# Side-chain swaps in a minibinder against a sigma-70 family RNA polymerase sigma factor

The starting design was a 64-residue minibinder that laid its second helix across a helical face of the target, a sigma-70 family RNA polymerase sigma factor. All structures and binding effects here were computed, not measured, and may be mistaken.

Target: MKVKEYLHQAYRLDKRIQSDIEEMECLREMAASVSSPSWDEKVQTSRSTDAKFVRCLERIMDLERKINAEVDNLVALKEQIRCVINEVEDTDERMVLRYRYVHNFTWEQIGDELNADRTTVYRWHNAALNHVTLPENPIKI

Starting binder: MAEDLLELLKRRAKPLKSTLQKLSERLKSNGSGGDEDFVEIFQRAIELFVDILLDIFEIRLSSI

Binder F42 and I46 rested on target F53, while binder V50, L54 and F57 gathered around target M24. Salt bridges joined binder D51 to target R28 and binder R60 to target D72. Every swap below was made in the binder, on the best design so far, called the parent.

## L to Q at position 54

Predicted affinity fell sharply, and the design had no reliable pose. In helix 2, L54 had lain against target M24 and E25. Glutamine probably covered the methionine poorly with its polar amide.

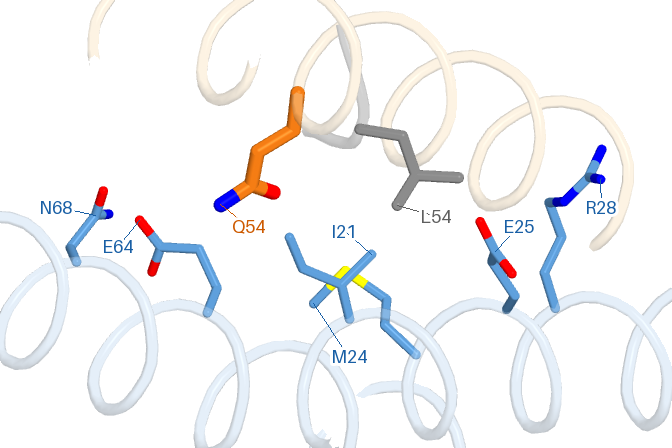
L to Q at position 54, overlaid on the parent's pose near target M24 and E25, with the old side chain gray, the new one orange and target residues blue. The close-ups each come from a single predicted structure, whose polar contacts are dashed; the text follows the consensus of the predictions, so the two can differ.

## L to D at position 54, I to Q at position 64

The pair brought a large predicted loss and left the placement uncertain. Aspartate put a negative charge where leucine had met target E25. At the binder's tail, glutamine replaced an isoleucine that touched target L74, V75 and K78. Either could have hurt.

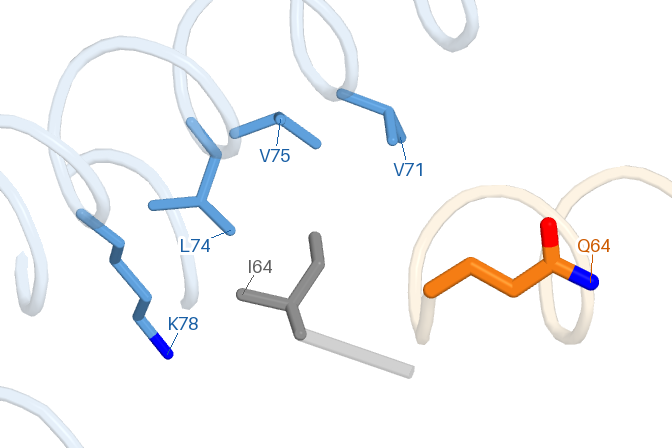
I to Q at position 64, overlaid on the parent's pose near target L74, V75 and K78.

## F to I at position 38, L to V at position 61, I to L at position 64

These swaps were predicted to destabilize the complex severely, and no dependable pose emerged. Binder F38 and L61, toward opposite ends of helix 2, had touched target D50 and I17. All three positions stayed hydrophobic, so size or branching may have mattered.

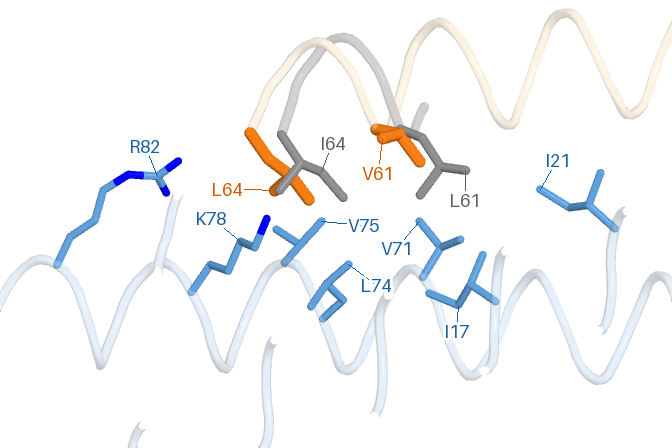
I to L at position 64 and L to V at position 61, with target I17, L74 and V75.

## L to D at position 54, R to W at position 60

The predicted effect was strongly negative, with the pose in doubt. Binder R60, late in helix 2, had hydrogen-bonded to target N68 and paired with target D72. Tryptophan cannot form that salt bridge, though the aspartate could also explain the loss.

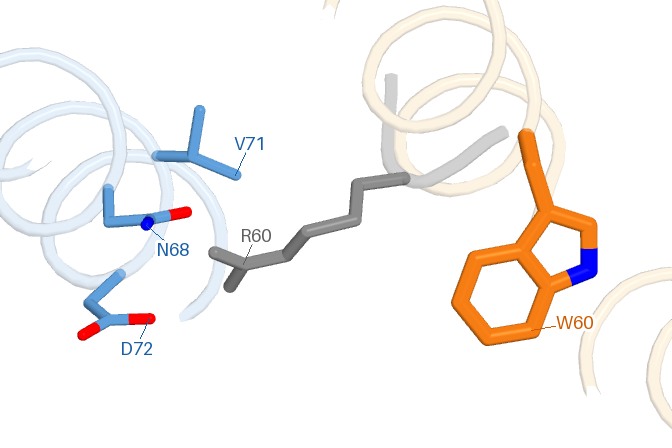
R to W at position 60, overlaid on the parent's pose near target N68, V71 and D72.

## Q to F at position 43, L to H at position 54

This design was expected to be a much weaker binder and could not be placed reliably. In helix 2, Q43 had hydrogen-bonded to the backbone of target A31, which a phenyl ring cannot do. Histidine also made position 54 more polar.

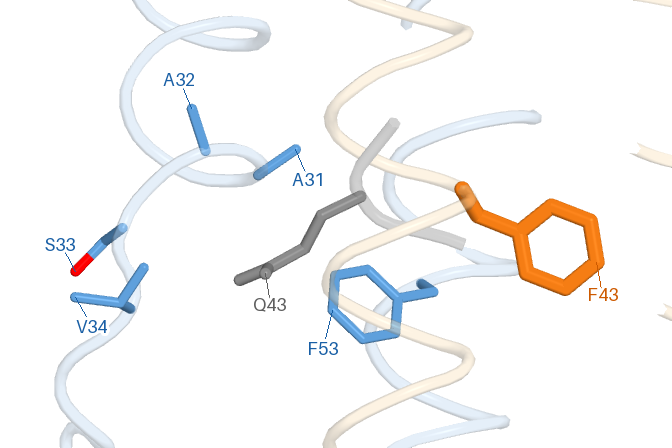
Q to F at position 43, overlaid on the parent's pose near target A31, A32 and F53.

## K to Q at position 28, F to W at position 42

Predicted affinity rose, and this design became the parent. In helix 2, F42 had touched only target F53. W42 also reached target V54 and D50, hydrogen-bonding to the latter, and binder R26 gained a salt bridge to target D50. Position 28, in helix 1, made no lasting contact either way. The larger ring and its NH offer a plausible explanation, but the swaps were not separated.

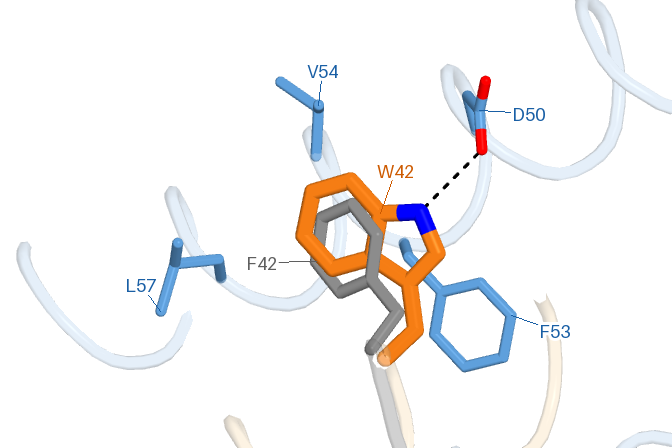
F to W at position 42, with target D50, F53 and V54.

## E to P at position 36, F to W at position 57, I to A at position 64

The three swaps were predicted to stabilize the complex and were carried forward. In helix 2, W57 kept phenylalanine's contacts with target I21, M24, E64 and I67, reached target V71 and hydrogen-bonded to target N68. Binder A64 gave up target L74 and V75 but kept a backbone hydrogen bond to target R82. Position 36, early in helix 2, stayed off the interface.

The pose shifted, and binder R26 lost its salt bridge. Elsewhere in helix 1, binder K17, L20 and Q21 picked up target E64, L57 and M61, respectively. No single swap could be credited.

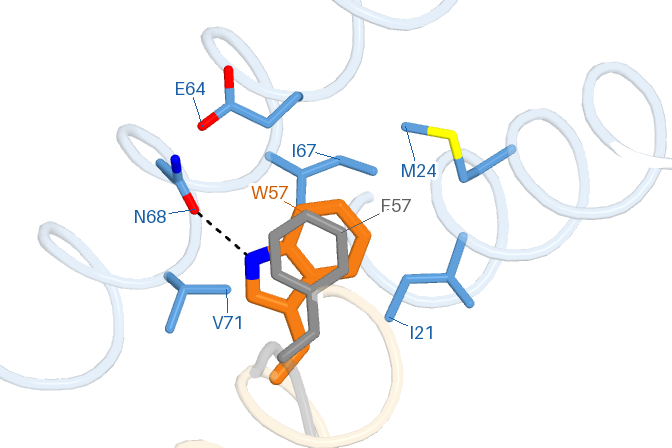
F to W at position 57, with target I21, M24, I67, N68 and V71.

## W to M at position 57

The result was a predicted loss. Methionine still touched target M24, E64 and I67 but lost target I21, V71 and the hydrogen bond to N68. The new helix 1 contacts also disappeared, although binder R26 regained its salt bridge. The site apparently suited a broad ring with a donor better than a flexible chain.

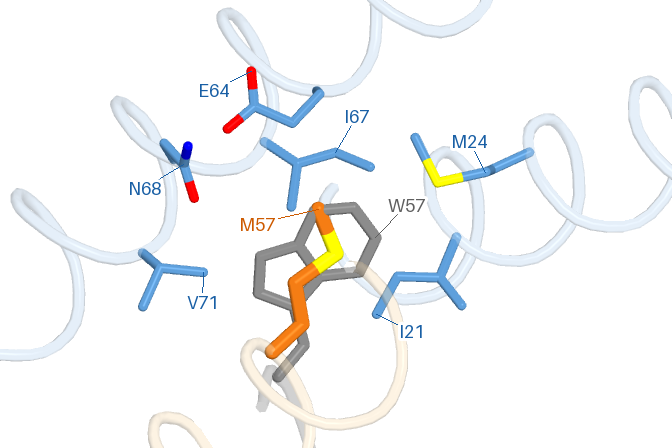
W to M at position 57, with target I21, M24, N68 and V71.

## L to T at position 27, A to S at position 64

Predicted affinity dropped steeply, and no trustworthy pose remained. In helix 1, L27 had covered target D50, F53 and V54, perhaps beyond the reach of a shorter, polar threonine. Binder A64 had bonded through its backbone, so its contacts did not explain any cost of serine.

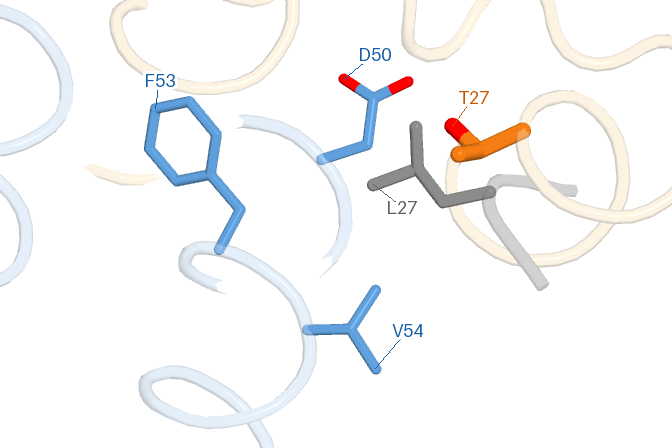
L to T at position 27, overlaid on the parent's pose near target D50, F53 and V54.

## L to I at position 20, Q to M at position 43

The predicted effect was large and negative, with an uncertain binding mode. Binder L20 had met target L57, and binder Q43 had leaned on target F53. Isoleucine's branching may have crowded helix 1, while methionine removed a hydrogen-bonding amide.

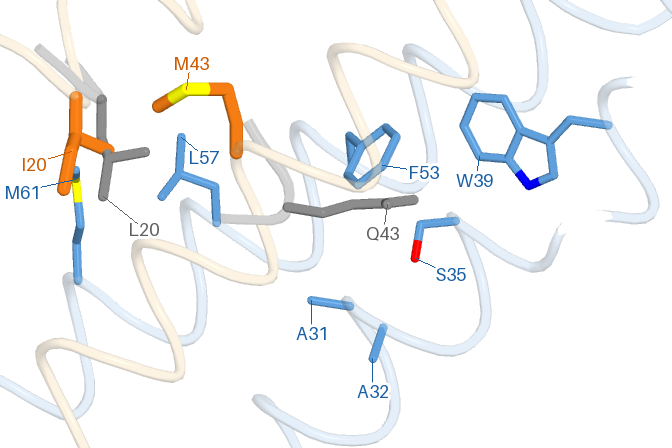
Q to M at position 43 and L to I at position 20, overlaid on the parent's pose near target A31, F53 and L57.

## Q to E at position 43, R to Q at position 60

A far weaker binder was expected, and its placement was unresolved. Glutamate brought charge beside target F53 and lacked glutamine's donor. Neutralizing binder position 60 removed the charge that paired with target D72. Their separate costs were unknown.

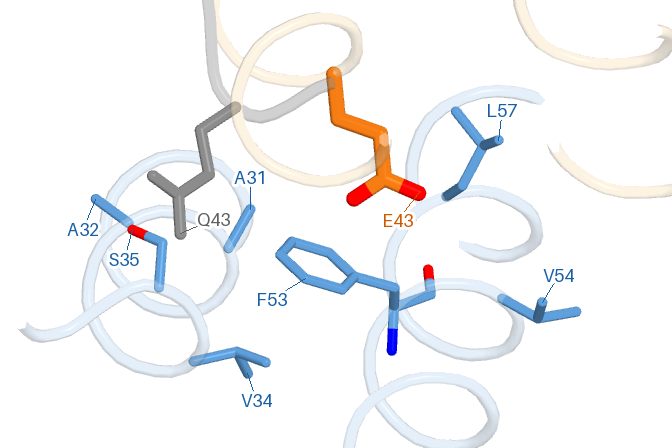
Q to E at position 43, overlaid on the parent's pose near target A31, A32 and F53.

## L to F at position 53, R to E at position 60, L to N at position 61

Together these were predicted to destabilize the complex greatly, leaving no credible pose. In helix 2, a bulkier ring replaced the leucine touching target E64, and glutamate risked repelling target D72. Asparagine made the position facing target I17 and V71 polar.

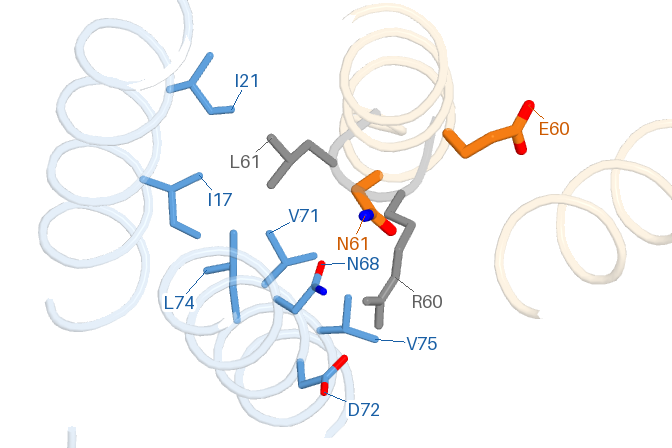
R to E at position 60 and L to N at position 61, overlaid on the parent's pose near target I17, V71 and D72.

## F to Y at position 49

This single swap gave a predicted gain and became the parent. The ring, midway along helix 2, still lay against target E64 and now hydrogen-bonded to it, probably through the added hydroxyl. Binder W42 also gained target L57, while binder Q28 lost a hydrogen bond to target E58.

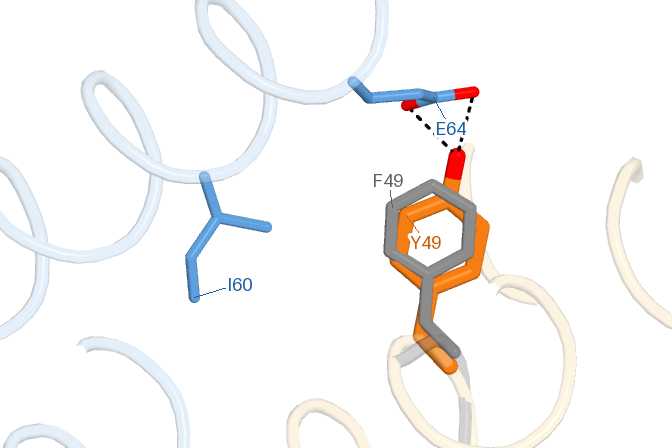
F to Y at position 49, with target I60 and E64.

## L to Y at position 20, A to V at position 64

Predicted affinity fell. Binder Y20 added contact with target M61, and binder V64 reached target V75 and K78. However, binder K17 and Q21 let go of target M61, and binder V50 lost target I60. The extra bulk may have displaced better contacts.

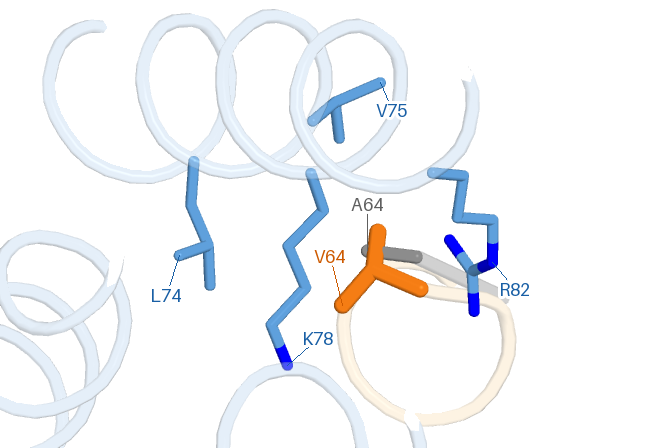
A to V at position 64, with target V75, K78 and R82.

## G to N at position 33, E to A at position 47

The predicted effect was about neutral, so the parent stayed. Loop position 33 only grazed target S46, and as asparagine also target K42. Position 47, in helix 2, brushed target R28 before and after. Both seemed too peripheral to matter much.

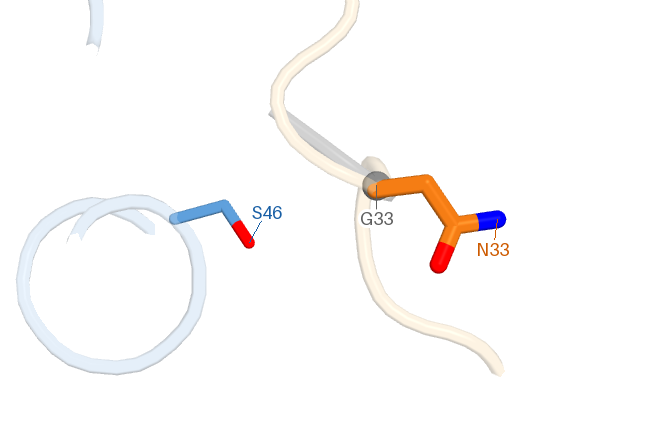
G to N at position 33, with target S46.

## L to V at position 27, W to L at position 57, R to H at position 60

A large predicted loss followed. The pose shifted, and none of the smaller replacements held a lasting contact. Gone were binder L27's cover of target D50 and V54, binder W57's packing and hydrogen bond to target N68, and binder R60's salt bridge. Shortening several anchors at once probably unseated the binder.

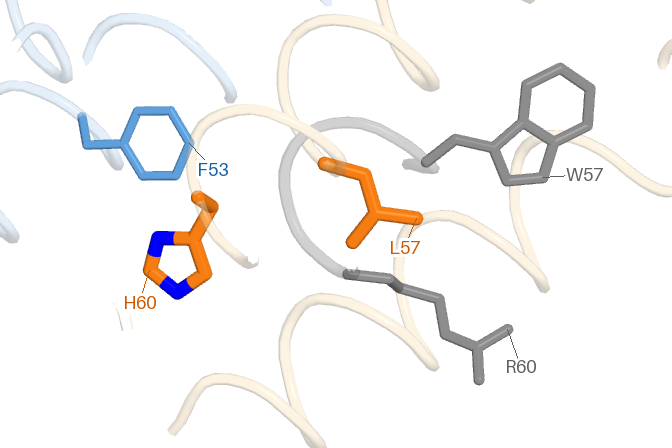
W to L at position 57 and R to H at position 60, with the parent overlaid on the new pose and target F53 drawn.

## The final design

The best design was the one that introduced Y49, on top of Q28, P36, W42, W57 and A64. It was expected to be a much stronger binder than the start, with a confidently modelled interface.

Final binder: MAEDLLELLKRRAKPLKSTLQKLSERLQSNGSGGDPDFVEIWQRAIELYVDILLDIWEIRLSSA

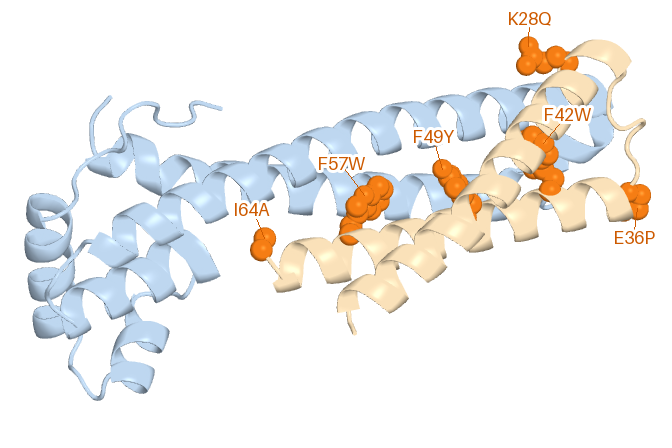
The final complex, with the target pale blue, the binder pale orange and the side chains that differ from the start as orange spheres.

## What this target wants

The predictions favor aromatic side chains on helix 2 that can also donate hydrogen bonds. Single swaps supported tryptophan over methionine at binder position 57, between target I21, M24 and N68, and tyrosine over phenylalanine at 49, beside target E64. They also supported leucine over glutamine at binder position 54, beside target E25.

With less certainty, combined swaps favored binder W42 over target F53 and L57, Q43 by the target A31 backbone, R60 opposite target D72, and leucines at binder positions 20, 27 and 61. Binder V50 and D51 also held target R28 but were never varied, and alanine sufficed at binder position 64.

The predictions argue against polar residues at binder position 54, removing the positive charge at 60 and shrinking the hydrophobic anchors. Bulk that adds local contacts at the expense of neighboring ones is also best avoided.